User: What surface does this 63-residue minibinder cover on its target, fungal coiled-coil domain-containing protein 58?

Target: MAEEQTLNPNLCYNLTYFKDLMKGLRKIDDNIMLQMNTTNIHSEDSCATFFGQLSEAYKKREHTIQYCLKVMDEELAMKQKELHDDPDDYDVRDSIYTTESQRRMIHNELVVEDIVRDRSLKVFREKCRSHRIPKEFKKFLKREI

Starting binder: SDEEEERYLVRLFREDVRRIRRFLRRDYGSSDEAAALAREVAKEVFETFYGSLDESIFDAVTS

Reply: It lies mainly along one target helix, over a hydrophobic strip bordered by polar and charged side chains. Every structure and outcome here is a computed prediction, not a measurement.

User: Binder Leu24 only grazes target Asn108. Does mutating leucine 24 to isoleucine make the predicted association less stable?

Reply: No, it is predicted to be more stable, and this variant becomes the running best. Ile24 rests against target Asn108, and binder Tyr50 now packs against target Arg119. Branching nearer the backbone may fill this space better.

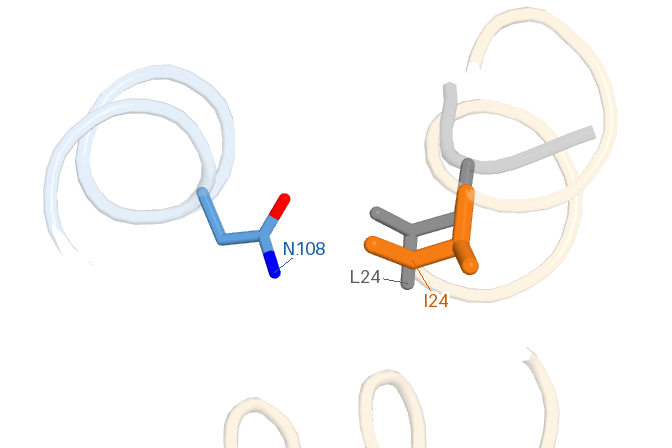
Leucine 24 to isoleucine beside target Asn108, with the old side chain gray, the new one orange and target residues blue. Throughout, dashed lines are the polar contacts of just the one model drawn; the text counts only contacts that most of the models share.

User: Binder Leu37 lightly touches target Arg104, Met105 and Asn108. Is leucine 37 to tyrosine predicted to bind better, worse or the same as the running best?

Reply: Far worse. No reliable bound arrangement emerges, perhaps because the larger ring does not fit. Leu37 stays.

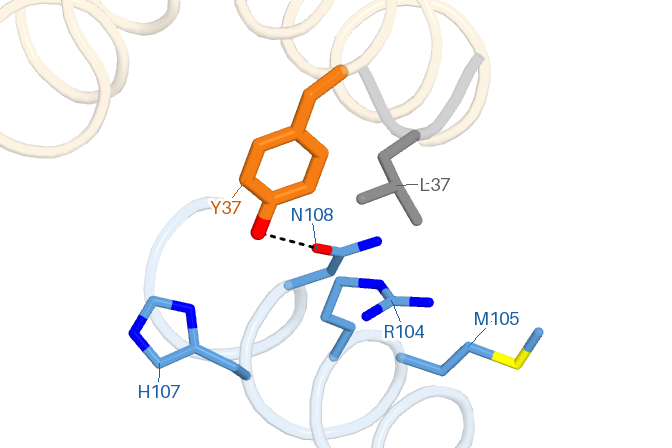
Leucine 37 to tyrosine, with target Arg104, Met105, His107 and Asn108.

User: The next step pairs tyrosine 50 to glutamate with aspartate 59 to glutamate. Binder Tyr50 packs and hydrogen-bonds with target Arg119, while binder Asp59 has no lasting contact. Does the modelled complex tighten or loosen?

Reply: It loosens, so neither is kept. The binder shifts, and Glu50 forms a salt bridge with target Lys27 but sits against the like-charged target Asp30. Packing on target His107 and Val111 is reduced, and Glu59 stays off the interface. Position 50 seems the likelier cause, though it is not isolated.

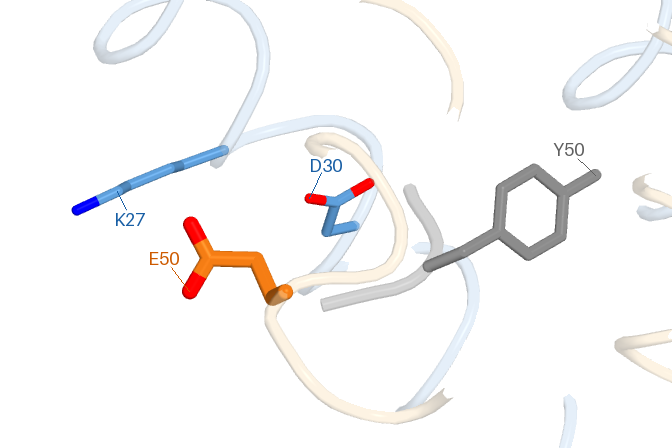
Tyrosine 50 to glutamate near target Lys27 and Asp30, with the old binder overlaid on the new pose.

User: Binder Asp27 leans on target His107, and binder Asp54 sits in a loop without steady target contact. With aspartate 27 to asparagine and aspartate 54 to proline, how would the binder fare?

Reply: Likely far better, and both join the running best. Asn27 still meets His107. Binder Phe23 gains packing on target Asn108 as Ile24 loses it, and binder Tyr50 stops packing against target Arg119. Removing a charge at the interface may help, as may stiffening the loop, but the credit cannot be divided.

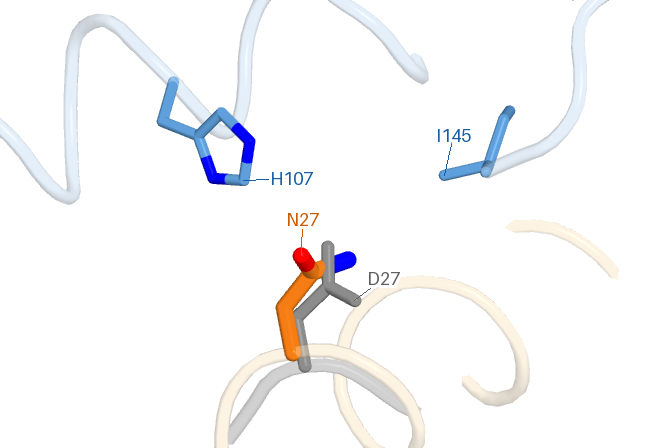
Aspartate 27 to asparagine, with target His107 and Ile145.

User: Binder Arg19 packs against target Val111 and Asp114, hydrogen-bonds to the latter's backbone and forms a salt bridge with target Asp118. Binder Glu40 brushes target Met105. What is expected from arginine 19 to asparagine plus glutamate 40 to leucine?

Reply: Probably much weaker binding, so both are dropped. The binder shifts, leaving Asn19 just reaching target Lys122 and Leu40 just reaching target Asn108. Asparagine presumably lacks the length and charge for arginine's contacts, though Leu40 may contribute.

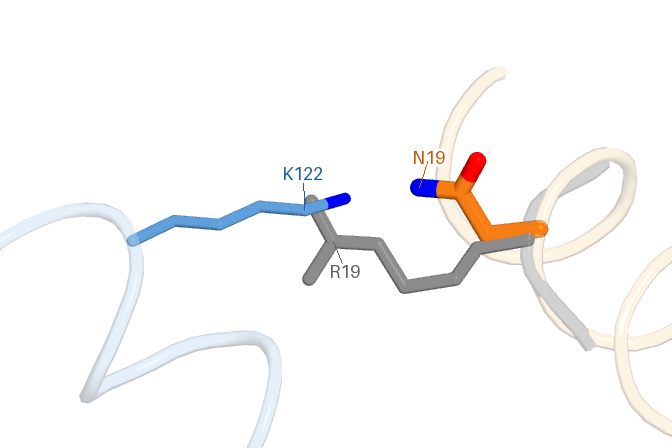
Arginine 19 to asparagine near target Lys122, with the old binder overlaid on the new pose.

User: Binder Glu44 forms salt bridges with target Lys19 and Arg26 but lies near target Glu109. Does glutamate 44 to lysine destabilize the predicted association?

Reply: Yes, greatly, and Glu44 stays. The binder can no longer be placed with confidence. Facing two positive side chains with another probably costs more than any attraction to Glu109 returns.

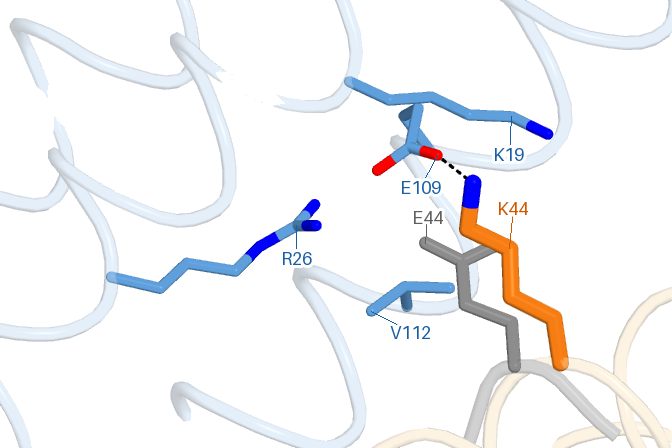
Glutamate 44 to lysine, with target Lys19, Arg26, Glu109 and Val112.

User: Binder Asn27 touches target His107, and binder Phe49 covers target Val116 and Arg119. Is predicted binding better, worse or the same with asparagine 27 to tyrosine and phenylalanine 49 to tryptophan?

Reply: About the same, so the running best stands. Tyr27 keeps the His107 contact and Trp49 adds target Val112, while binder Val45 loses target Ile115. Both sites seem to accept large rings, although opposing effects could cancel.

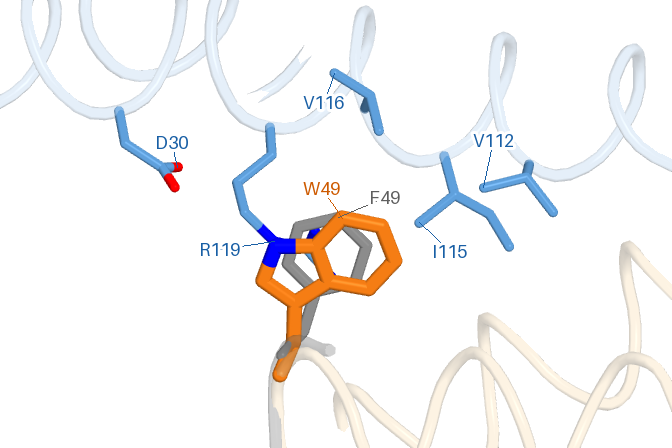
Phenylalanine 49 to tryptophan, with target Val112, Ile115, Val116 and Arg119.

User: Binder Arg26 hydrogen-bonds to the backbone of target Ile145, and binder Phe49 lies on target Val116 and Arg119. Do arginine 26 to lysine and phenylalanine 49 to tyrosine tighten or loosen the modelled complex?

Reply: Neither; it is about as stable, and they are not carried forward. Lys26 loses the hydrogen bond, while Tyr49 keeps both partners. That bond may therefore matter little.

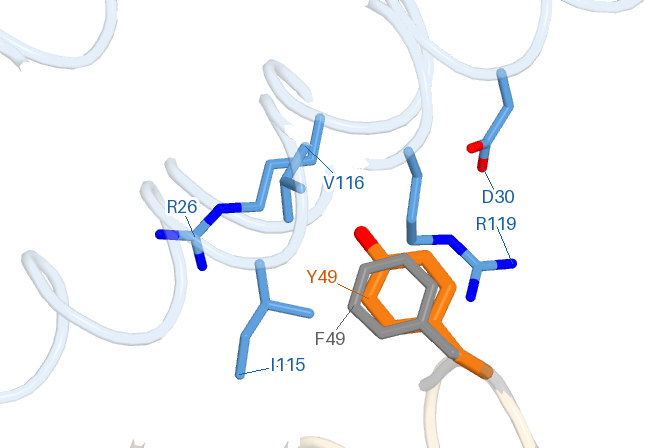
Phenylalanine 49 to tyrosine, with target Arg26, Asp30, Ile115, Val116 and Arg119.

User: Binder Glu40 skims target Met105, and binder Glu44 pairs with target Lys19 and Arg26. How would glutamate 40 to glutamine with glutamate 44 to valine fare?

Reply: Likely far worse than the running best. Gln40 still skims Met105, but Val44 has no lasting partner. The lost salt bridges are the most plausible cause.

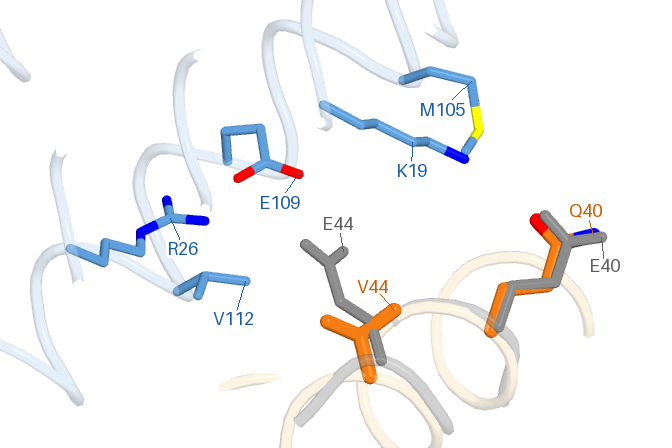
Glutamate 44 to valine and glutamate 40 to glutamine, with target Lys19, Arg26, Met105 and Glu109.

User: Binder Phe23 nestles among target His107, Asn108, Leu110, Val111 and Ile145. What is the expected outcome of phenylalanine 23 to tryptophan?

Reply: Probably diminished binding, so Phe23 stays. Trp23 holds only His107 and Val111, suggesting that the bigger ring cannot settle as fully into this site.

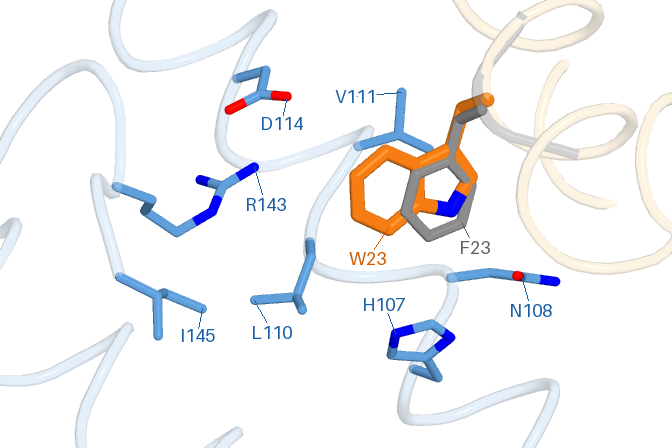
Phenylalanine 23 to tryptophan, with target His107, Asn108, Leu110, Val111 and Ile145.

User: Binder Tyr28 lies against target Arg104 and His107 and hydrogen-bonds to the histidine. Does tyrosine 28 to proline make the computed association less stable?

Reply: Yes, much less. Pro28 scarcely reaches Arg104, although binder Leu37 gains packing on target Met105. Proline removes the aromatic ring and hydroxyl and may also disturb the helix.

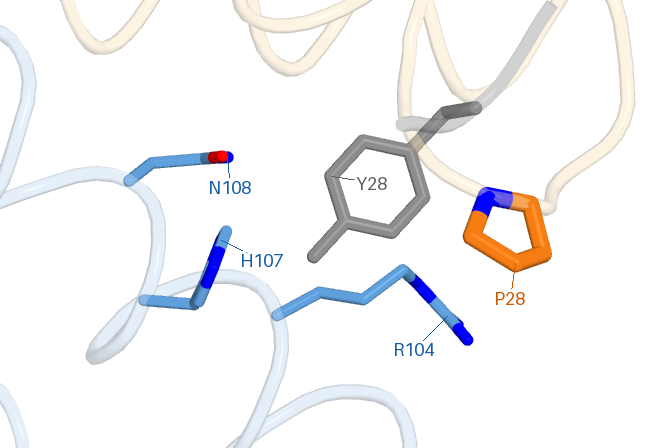
Tyrosine 28 to proline, with target Arg104, His107 and Asn108.

User: In the running best, Ile24 makes only glancing contact with target Asn108. Is isoleucine 24 to serine better, worse or the same for predicted binding?

Reply: Far worse. Ser24 has no steady target contact, while binder Leu37 settles onto target Arg104 and Met105. These contacts do not explain so large a drop; a hydrophobic side chain here may support the binder's own fold.

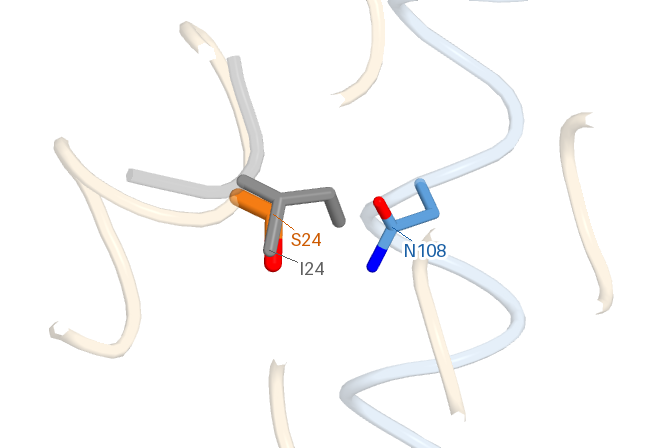
Isoleucine 24 to serine, beside target Asn108.

User: This step combines arginine 19 to asparagine with glutamate 33 to asparagine. Binder Arg19 engages target Val111, Asp114 and Asp118, while binder Glu33 has no regular target partner. Does the modelled complex tighten or loosen?

Reply: It loosens sharply, with no dependable placement of the binder. Asn19 has now fared badly alongside two different mutations, which points to the loss of arginine without isolating it.

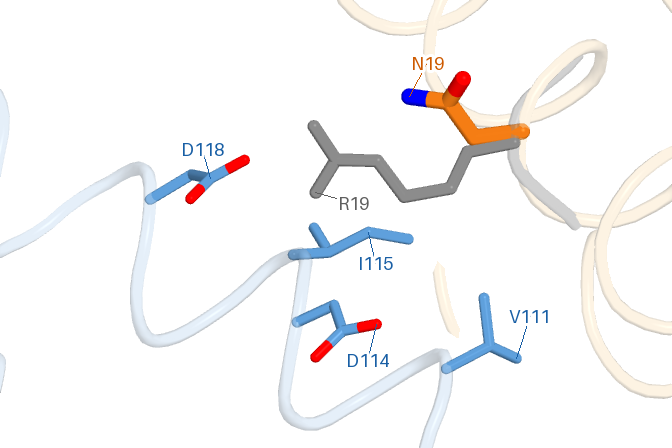
Arginine 19 to asparagine near target Val111, Asp114, Ile115 and Asp118, with the variant overlaid on the earlier design's pose.

User: Binder Tyr8 hydrogen-bonds to target Lys122, and binder Phe49 rests on target Val116 and Arg119. Were the binder to carry tyrosine 8 to arginine and phenylalanine 49 to proline, how would it fare?

Reply: Likely far worse. Arg8 holds no target contact and Pro49 only brushes Arg119. Binder Arg19 loses target Val111 and binder Phe23 loses target Leu110, though binder Glu44 gains target Val112. The missing ring, a proline in a helix or a positive charge near Lys122 could each be responsible.

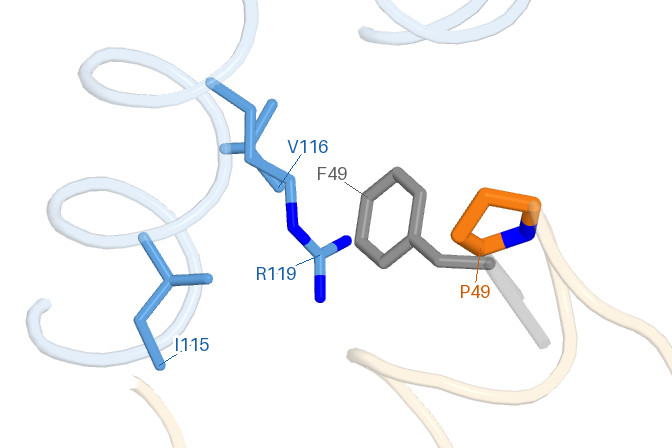
Phenylalanine 49 to proline, with target Ile115, Val116 and Arg119.

User: Binder Asn27 sits against target His107. What is expected of asparagine 27 to threonine?

Reply: Probably greatly diminished binding. Thr27 hardly meets His107, though binder Tyr28 gains a hydrogen bond to target Asn108. Unlike asparagine or tyrosine, threonine branches next to the backbone, which may limit its reach and suit this helix position poorly.

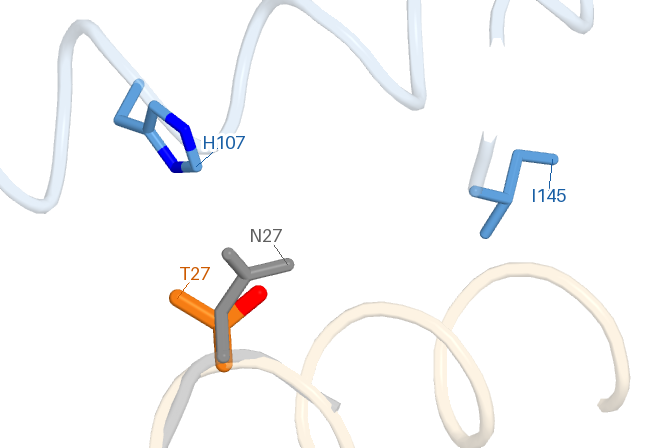
Asparagine 27 to threonine, with target His107 and Ile145.

User: Binder Tyr28 contacts target Arg104 and His107, and binder Glu44 bridges target Lys19 and Arg26. Do tyrosine 28 to leucine and glutamate 44 to alanine make the predicted association less stable?

Reply: Yes, by a wide margin, and no convincing bound structure results. Leucine cannot supply tyrosine's hydrogen bond, nor alanine the salt bridges, so either loss or both may be to blame.

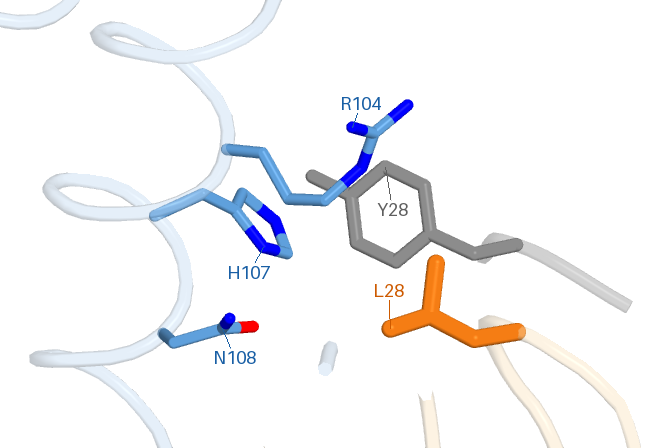
Tyrosine 28 to leucine, with target Arg104, His107 and Asn108.

User: Binder Arg19 holds target Val111, Asp114 and Asp118, and binder Ile20 presses on target Val111 and Ile115. Is arginine 19 to methionine with isoleucine 20 to leucine predicted to bind better, worse or the same?

Reply: Far worse, so neither is kept. Met19 touches target Ile115 and Asp118 without a salt bridge, Leu20 retains only Ile115, and binder Phe23 loses target Asn108. Length without charge seems insufficient at position 19, though Leu20 may share the blame.

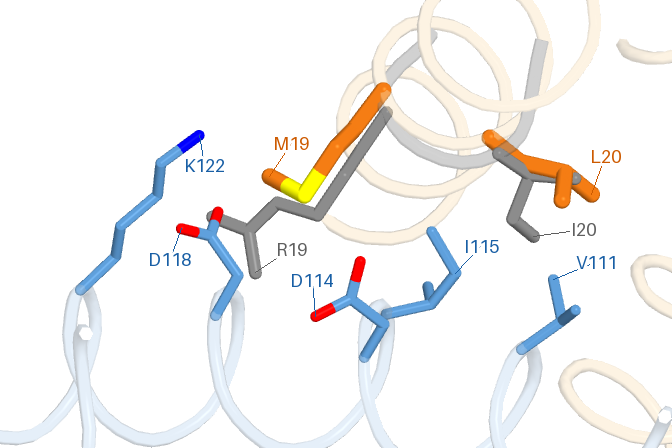
Arginine 19 to methionine and isoleucine 20 to leucine near target Val111, Asp114, Ile115 and Asp118, with the old binder overlaid on the new pose.

User: Which design is best overall?

Reply: The one carrying leucine 24 to isoleucine, aspartate 27 to asparagine and aspartate 54 to proline. It is predicted to bind far better than the start, with a confidently modelled interface.

Its sequence: SDEEEERYLVRLFREDVRRIRRFIRRNYGSSDEAAALAREVAKEVFETFYGSLPESIFDAVTS

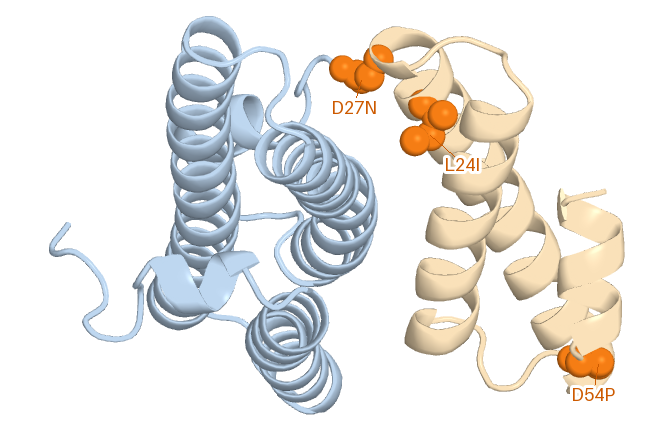
The whole final complex, with the target pale blue, the binder pale orange and side chains that differ from the start as orange spheres.

User: What does this target want from a binder?

Reply: The predictions favor a hydrophobic center: binder Phe23 between target His107, Leu110 and Val111, binder Ile20 on target Val111 and Ile115, and an aromatic ring at binder position 49 over target Val116 and Arg119. Around it they favor complementary charges, with binder Arg19 facing target Asp118 and binder Glu44 facing target Lys19 and Arg26. Binder Tyr28 and Asn27 suit the area around target His107, isoleucine is the preferred residue tried at binder position 24, and binder Pro54 may help from its loop.

They disfavor removing or reversing those charges, larger rings at binder positions 23 and 37, serine at 24, threonine at 27, and proline in place of the helical aromatics at 28 and 49.